# Nanobody mutations at the surface of a bacterial ABM domain

The surface this nanobody covers belongs to a bacterial ABM domain-containing protein. It combines helical segments, loops and a neighbouring strand, with polar and hydrophobic side chains interspersed. All structures and outcomes here come from computation rather than measurement.

Target sequence: MSSPVIVIAQLEAKPEFAPQFRAALDPLIAATLQEAGCLRYQLHQDLDNPHGWMLYEVWESDAALTAHQGQPHFTKFVTTAEPWFAGSTIRRYQPLDA

Starting nanobody sequence: QVQLVESGGGLVQAGGSLRLSCAASGRTSGIDVMGWFRRAPGKEREFVATITWDSGRTFYTDSVKGRFTISRDHAKNTVSLQMNSLRPEDTAVYYCAAIDQSSGETMSLELFYWGQGTRVTVSA

Predicted structure:
Amino acid sequence: MSSPVIVIAQLEAKPEFAPQFRAALDPLIAATLQEAGCLRYQLHQDLDNPHGWMLYEVWESDAALTAHQGQPHFTKFVTTAEPWFAGSTIRRYQPLDA
Amino acid sequence: QVQLVESGGGLVQAGGSLRLSCAASGRTSGIDVMGWFRRAPGKEREFVATITWDSGRTFYTDSVKGRFTISRDHAKNTVSLQMNSLRPEDTAVYYCAAIDQSSGETMSLELFYWGQGTRVTVSA
């Protein structure tokens, strides 16, 4: 059994495109939540940067995360939003028992 | 850097077939997904098909299901698109793409690597 994968995606839009970027996240999130391997996909507003957001994601396995990256809704978001990005940082984590 | 080189484009009559191929080179160990996108004249780039590199799971846009088949060859680091029953509306420049979540240093927006494209023209 594969272990879950946690993803923290920090996303920043160029100021002039922040409304379009924010709006484009809605269909991405809606479709992603329908994927069988998606356990959580939650958007957060950066409190210090009005043009920054963080997606907190939980995937049931690495294979589920990789399948997400092949989905039309993911690829459509990335290609549409590419000119609007100011930057992004995406990190993957393994849950630990504490 | 990953470099992608497409081949197999050309001119074909409606109802015909073409097979596109895309070879990946460079730092390919981080590739998670490969696939094909296309841009028709005056239109936005659209998703056509993708395949997960390790598991071989495939995804297609609705208009090509049943007509196009994506496959990969691990030994040659290639992805191919078999296009059957071609229609004039399939006319476009086809781009190979790779999605790479390399080594955890995310310094840019380069989730996608793109080839230069190969032209497919389907005549009536």
């Amino acid at each position: 059994m594969s272990s879950p994968v946690i993803v923290i995606a920090q996303l920043e839009a160029k100021p002039e495109f922040a409304p379009q970027f924010r709006a484009a996240l809605d269909p991405l999130i809606a479709a992603t939540l329908q994927e069988a391997g998606c356990l959580r996909y939650q958007l957060h507003q950066d409190l210090d940067n009005p043009h920054g957001w963080m997606l907190y994601e939980v995937w049931e396995s690495d294979a589920a995360l990789t399948a997400h990256q092949g989905q039309p809704h993911f690829t459509k978001f990335v290609t549409t939003a590419e000119p609007w990005f100011a930057g992004s940082t995406i990190r993957r984590y393994q849950p630990l028992d504490a | 850097q990953v470099q992608l080189v497409e081949s197999g484009g050309g001119l074909v009559q409606a109802g015909g077939s073409l097979r596109l191929s895309c070879a990946a080179s460079g730092r390919t160990s981080g590739i998670d997904v490969m696939g094909w996108f296309r841009r028709a004249p005056g239109k936005e780039r659209e998703f056509v098909a993708t395949i997960t590199w390790d598991s071989g799971r495939t995804f297609y846009t609705d208009s090509v299901k049943g007509r196009f088949t994506i496959s990969r060859d691990h030994a040659k680091n290639t992805v191919s698109l078999q296009m059957n029953s071609l229609r004039p509306e399939d006319t476009a420049v086809y781009y190979c793409a790779a999605i790479d979540q390399s080594s955890g240093e995310t310094m840019s927006l380069e989730l996608f690597y793109w080839g230069q494209g190969t032209r497919v023209t389907v005549s009536a």

Residues are numbered sequentially along each chain, not by an antibody scheme. Each round mutates the parent, the best design so far, and is compared with it.

## Round 1: Ile99→Trp

What does Ile99→Trp do in the binder's CDR3 loop?

Prediction: Computed affinity falls sharply, and the parent stays. Ile99 rests against target Gln69, whereas the tryptophan variant has no reliable bound model. The bulky indole may not fit a space that suits isoleucine.

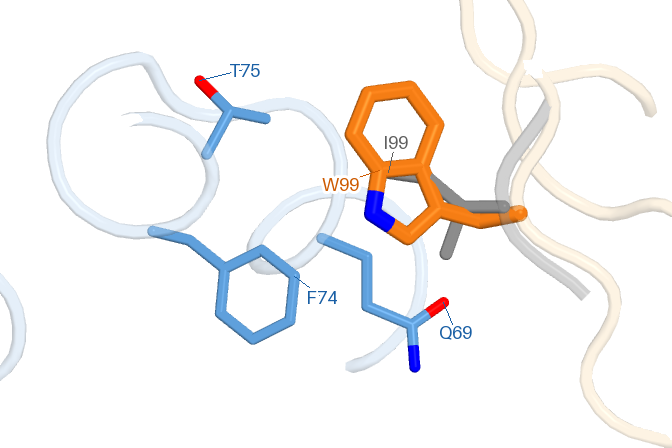
Ile99→Trp overlaid on the parent's pose, with the old side chain gray, the new one orange, and target Gln69, Phe74 and Thr75 blue. Here and below, any dashes link polar atoms that lie close in one sampled model; only those that persist from model to model count as bonds in the text.

## Round 2: Phe59→His and Gln101→Ser

How do Phe59→His in CDR2 and Gln101→Ser in CDR3 fare together?

Prediction: The pair is predicted to be severely damaging and is dropped. In the parent, Phe59 covers target Ala67, Gly70 and Gln71, while Gln101 hydrogen-bonds to target Gln69. The variant cannot be placed with confidence. A more polar ring, a shorter reach at position 101, or both could be responsible.

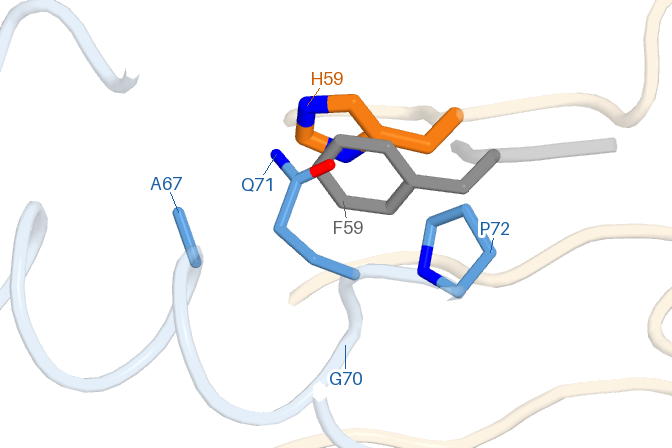
Phe59→His beside target Ala67, Gly70, Gln71 and Pro72.

## Round 3: Leu109→Tyr

What follows from Leu109→Tyr in CDR3?

Prediction: The variant greatly underperforms in silico, so leucine remains. Leu109 makes a hydrophobic contact with Phe85 in a target loop, but with tyrosine no convincing complex emerges. The longer, hydroxyl-tipped side chain may be hard to accommodate.

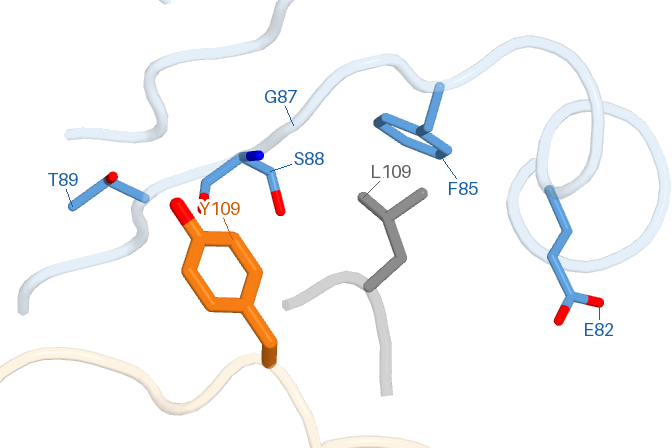
Leu109→Tyr overlaid on the parent's pose near target Glu82, Phe85 and Ser88.

## Round 4: Arg57→Lys

How does Arg57→Lys in CDR2 compare with the parent?

Prediction: It is predicted to be tolerated, with no clear change, and the parent stays. Both positively charged side chains lie against target Ala67, suggesting that this contact does not need arginine's guanidinium group. The binder's Gly104 also gains a backbone hydrogen bond to target Arg91, without evident benefit.

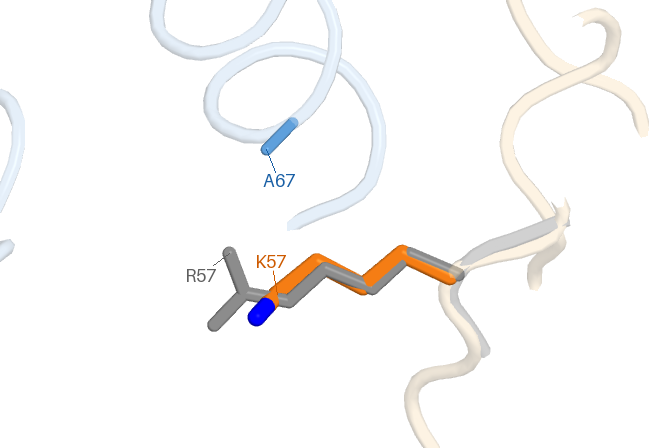
Arg57→Lys next to target Ala67.

## Round 5: Ile99→Ser

What is the effect of Ile99→Ser in CDR3?

Prediction: It is predicted to impair binding severely and is not kept. Isoleucine's contact with target Gln69 gives way to an uncertain binding geometry. Since small serine and large tryptophan both fare badly, this position seems to need a hydrophobic side chain of a particular size.

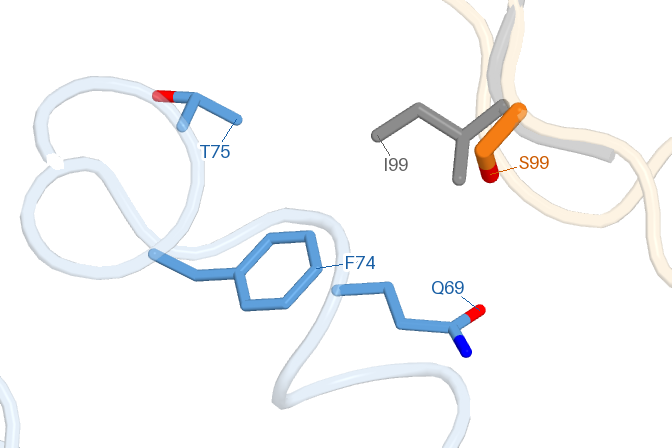
Ile99→Ser overlaid on the parent's pose near target Gln69, Phe74 and Thr75.

## Round 6: Thr50→Leu and Phe112→Ser

What happens with Thr50→Leu in CDR2 and Phe112→Ser in CDR3?

Prediction: Modelled affinity falls steeply, leaving the parent in place. Binder Thr50 hydrogen-bonds to the backbone of target Gly70, and binder Phe112 sits against the target's helical Thr75 and Val78. The variant yields no dependable model. It lacks both the hydroxyl and the aromatic ring, and either loss could matter.

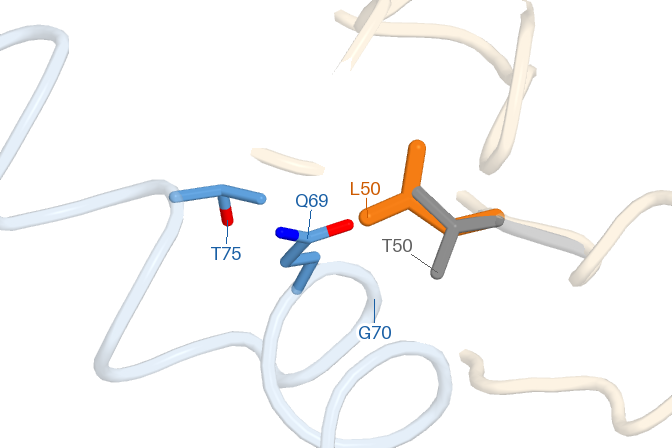
Thr50→Leu overlaid on the parent's pose near target Gln69, Gly70 and Thr75.

## Round 7: Ser108→Thr and Leu109→Phe

How does CDR3 respond to Ser108→Thr with Leu109→Phe?

Prediction: Computed affinity is essentially unchanged, and the parent stays. Binder Ser108 only grazes target Ser88, and threonine makes no lasting contact. Phe109 preserves leucine's contact with target Phe85 and also reaches target Ile90. A ring can therefore fit, hinting that tyrosine's hydroxyl is the difficulty in round 3, although the neighbouring mutation clouds the comparison.

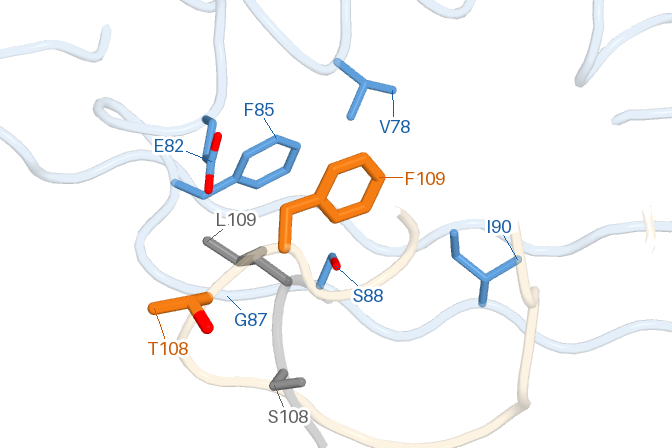
Ser108→Thr and Leu109→Phe with target Phe85, Ser88 and Ile90.

## Round 8: Gln101→Asn

What comes of shortening a CDR3 side chain through Gln101→Asn?

Prediction: The variant matches the parent in silico and is not adopted. Glutamine hydrogen-bonds to target Gln69, while asparagine merely brushes target Gln69 and Arg92. The bond appears dispensable, perhaps because water can satisfy the same groups.

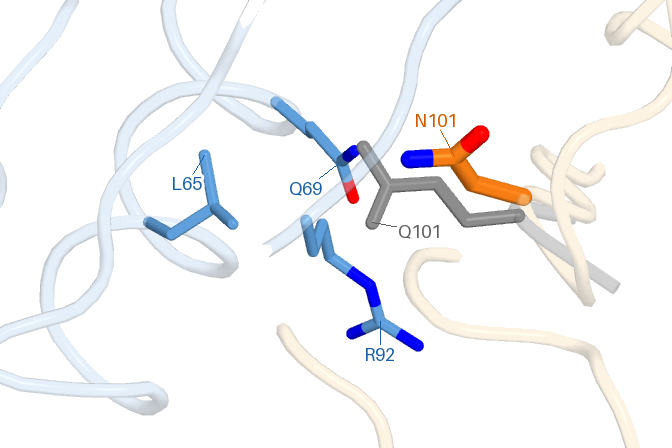
Gln101→Asn near target Leu65, Gln69 and Arg92.

## Round 9: Asp32→Gly and Gly104→Arg

What do Asp32→Gly in CDR1 and Gly104→Arg in CDR3 do together?

Prediction: Computed affinity rises sharply, and this variant becomes the parent. Asp32 lightly touches target Thr66 and Gln69, and glycine keeps only the first contact. Gly104 has no stable partner, whereas Arg104 forms a backbone-to-backbone hydrogen bond with Ile90 in the target strand. Binder Phe47 also gains contact with target Thr75, and binder Gln101 hydrogen-bonds to target Thr66.

Arginine's backbone is less flexible than glycine's and may steady CDR3 against the strand, but neither mutation can be credited alone.

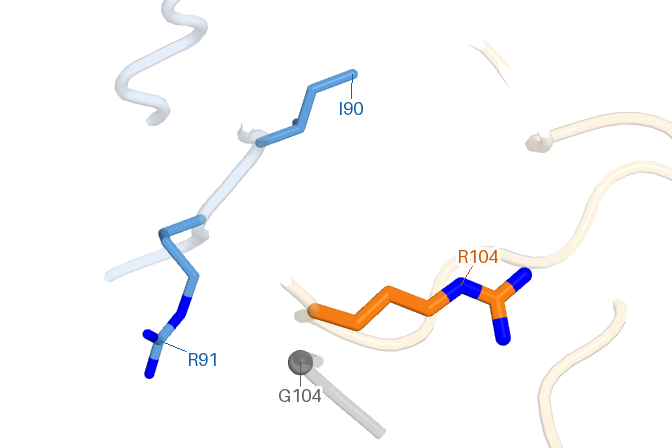
Gly104→Arg beside target Ile90 and Arg91.

## Round 10: Gly32→Lys and Phe112→Gln

Where do Gly32→Lys in CDR1 and Phe112→Gln in CDR3 leave the design?

Prediction: They are predicted to impair binding and are dropped. Lys32 skims target Asp62, Thr66 and Gln69, where glycine skims only Thr66. Gln112 retains phenylalanine's contact with target Val78 but loses target Thr75. Other contacts shift in both directions. Replacing a hydrophobic ring with a polar amide plausibly weakens helix packing, though the lysine may contribute.

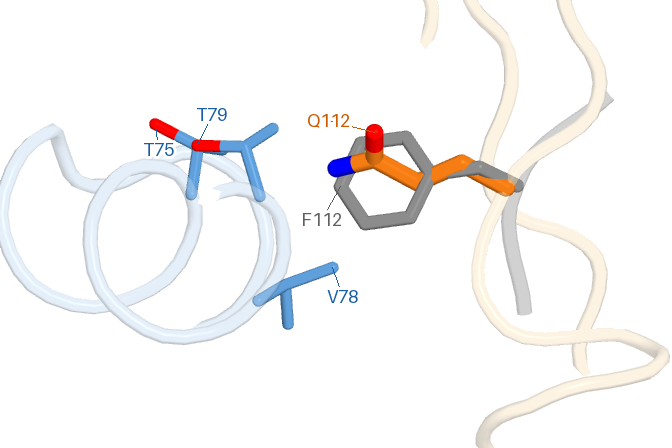
Phe112→Gln against target Thr75, Val78 and Thr79.

## Round 11: Ser102→Ile and Ser108→Leu

What results from Ser102→Ile and Ser108→Leu in CDR3?

Prediction: The pair is predicted to be advantageous and is carried forward. Ser102 has no persistent contact, but Ile102 nestles against target Leu65, Gln69, Ile90 and Arg92, with a backbone hydrogen bond to the last. Leu108 keeps serine's backbone bond to target Ser88 and adds packing against target Phe74, Val78, Phe85 and Ile90.

Together they probably bury hydrophobic surface between the helical region and the strand. Among other shifts, binder Asp100 gains a backbone hydrogen bond to target Gln69 as binder Gln101 loses its own bond there.

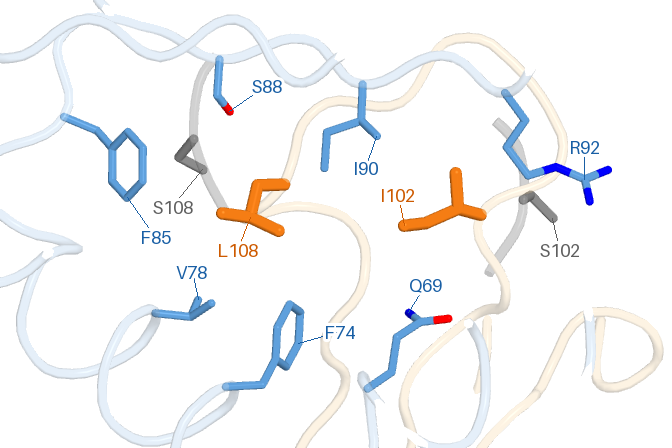
Ser102→Ile and Ser108→Leu, with the old binder overlaid on the new pose, among target Gln69, Phe74, Val78, Phe85, Ile90 and Arg92.

## Round 12: Gly32→Asn and Leu109→Asn

How do Gly32→Asn in CDR1 and Leu109→Asn in CDR3 perform?

Prediction: Modelled affinity holds about level, so the parent stays. Where glycine only grazes target Thr66, Asn32 packs against it and hydrogen-bonds to target Gln69. Asn109 keeps leucine's contact with target Glu82 but loses Phe85, and binder Val33 and Gln101 lose contacts with target Thr66. Gains and losses may cancel.

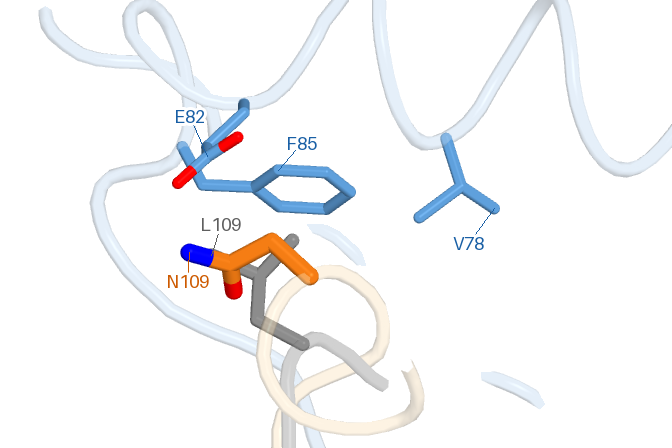
Leu109→Asn near target Val78, Glu82 and Phe85.

## Round 13: Val33→Ile and Ile99→Leu

What is the effect of Val33→Ile in CDR1 with Ile99→Leu in CDR3?

Prediction: The variant underperforms in silico and is set aside. Binder position 33 still meets target Thr66, Gln69 and Gly70. Leu99 keeps target Gln69 and adds Phe74, while binder Thr52 loses target Thr66. These small differences do not readily explain the decline.

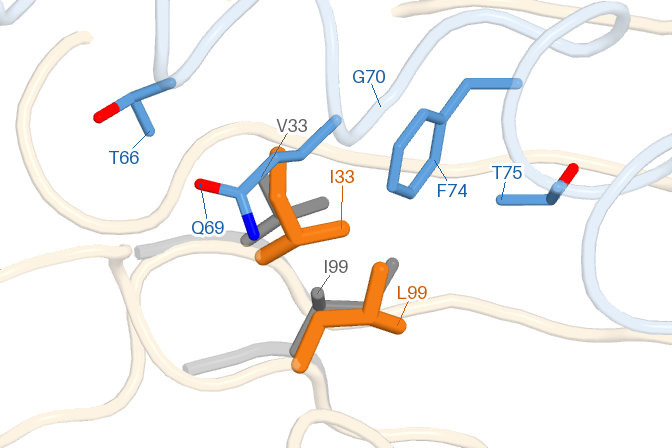
Val33→Ile and Ile99→Leu with target Thr66, Gln69, Gly70 and Phe74.

## Round 14: Met107→Asn

How does Met107→Asn in CDR3 fare?

Prediction: It is predicted to improve binding and joins the parent. Methionine hardly reaches target Ser88, whereas asparagine hydrogen-bonds to it. A short amide seems better matched to this polar strand residue. The gain comes even though binder Glu105 loses a salt bridge with target Arg91 and binder Val33 loses contact with target Thr66.

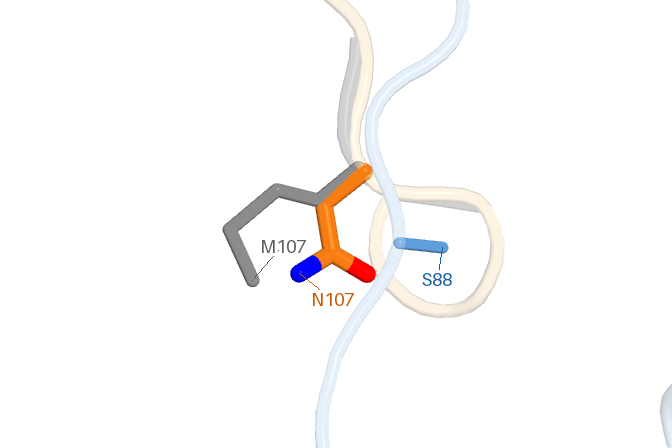
Met107→Asn beside target Ser88.

## Round 15: Val33→Tyr and Arg104→Met

What happens when Val33→Tyr in CDR1 accompanies Arg104→Met in CDR3?

Prediction: The combination is predicted to be highly damaging and is dropped. In the parent, Val33 lies against target Gln69 and Gly70, while Arg104 now only brushes target Ile90. The variant has no trustworthy placement. Tyrosine may crowd the helix, but an effect of losing arginine cannot be excluded.

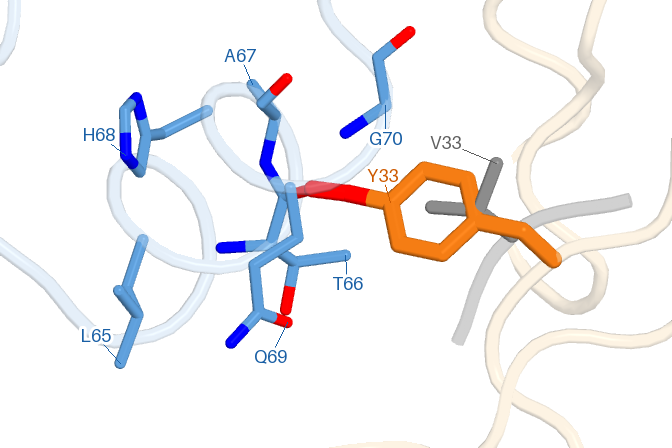
Val33→Tyr near target Thr66, Gln69 and Gly70.

## Round 16: Gln101→Arg

What does Gln101→Arg change in CDR3?

Prediction: It is predicted to be tolerated without clear gain, so the parent stays. Glutamine's hydrogen bond to target Thr66 gives way to glancing contacts with target Thr66 and Gln69. As in round 8, this position's hydrogen bond seems to contribute little.

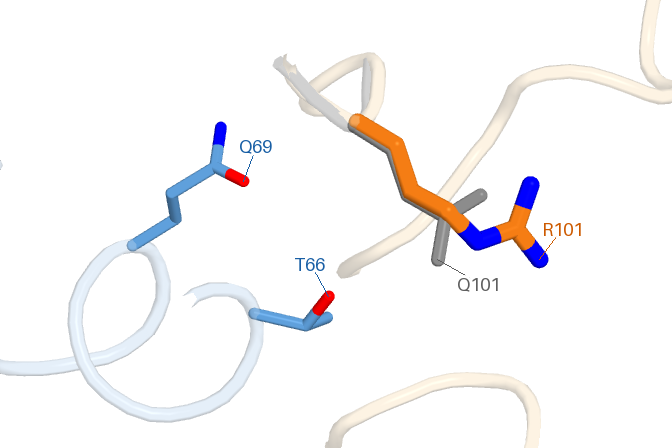
Gln101→Arg next to target Thr66 and Gln69.

## The resulting design

The best design overall comes from round 14 and far outperforms the starting nanobody in silico. It carries Asp32→Gly, Ser102→Ile, Gly104→Arg, Met107→Asn and Ser108→Leu, and its interface is modelled with confidence.

Final sequence: QVQLVESGGGLVQAGGSLRLSCAASGRTSGIGVMGWFRRAPGKEREFVATITWDSGRTFYTDSVKGRFTISRDHAKNTVSLQMNSLRPEDTAVYYCAAIDQISRETNLLELFYWGQGTRVTVSA

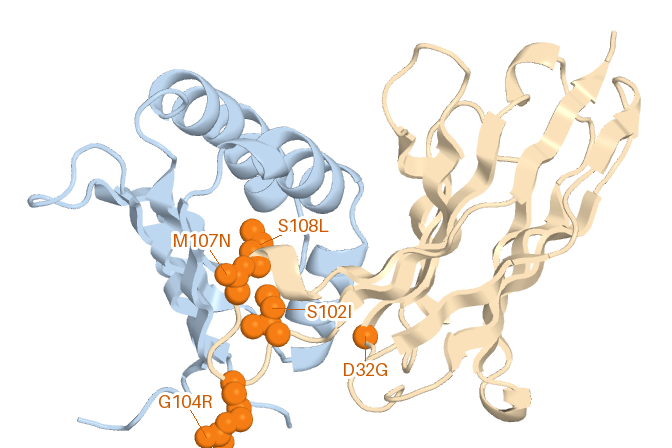
The whole final complex, with the target pale blue, the binder pale orange and side chains that differ from the start as orange spheres.

## What this target wants from a binder

The predictions favor a CDR3 that follows the target strand through backbone hydrogen bonds and covers the adjacent hydrophobic surface. Binder Ile102 and Leu108, tested together, supply branched nonpolar side chains, while Asn107 offers a polar partner for target Ser88. Binder Gly32 and Arg104 are also favored as a pair.

Over the helical region, the models favor the binder's compact Val33 and Ile99, hydroxyl-bearing Thr50, and aromatic Phe59 and Phe112. Of these, only Ile99 is tested alone. Binder positions 101 and 109 accept more variety.

The predictions argue against tryptophan or serine at binder position 99 and tyrosine at 109. Less directly, paired mutations caution against added bulk at 33, leucine at 50, and polar replacements for the rings at 59 and 112.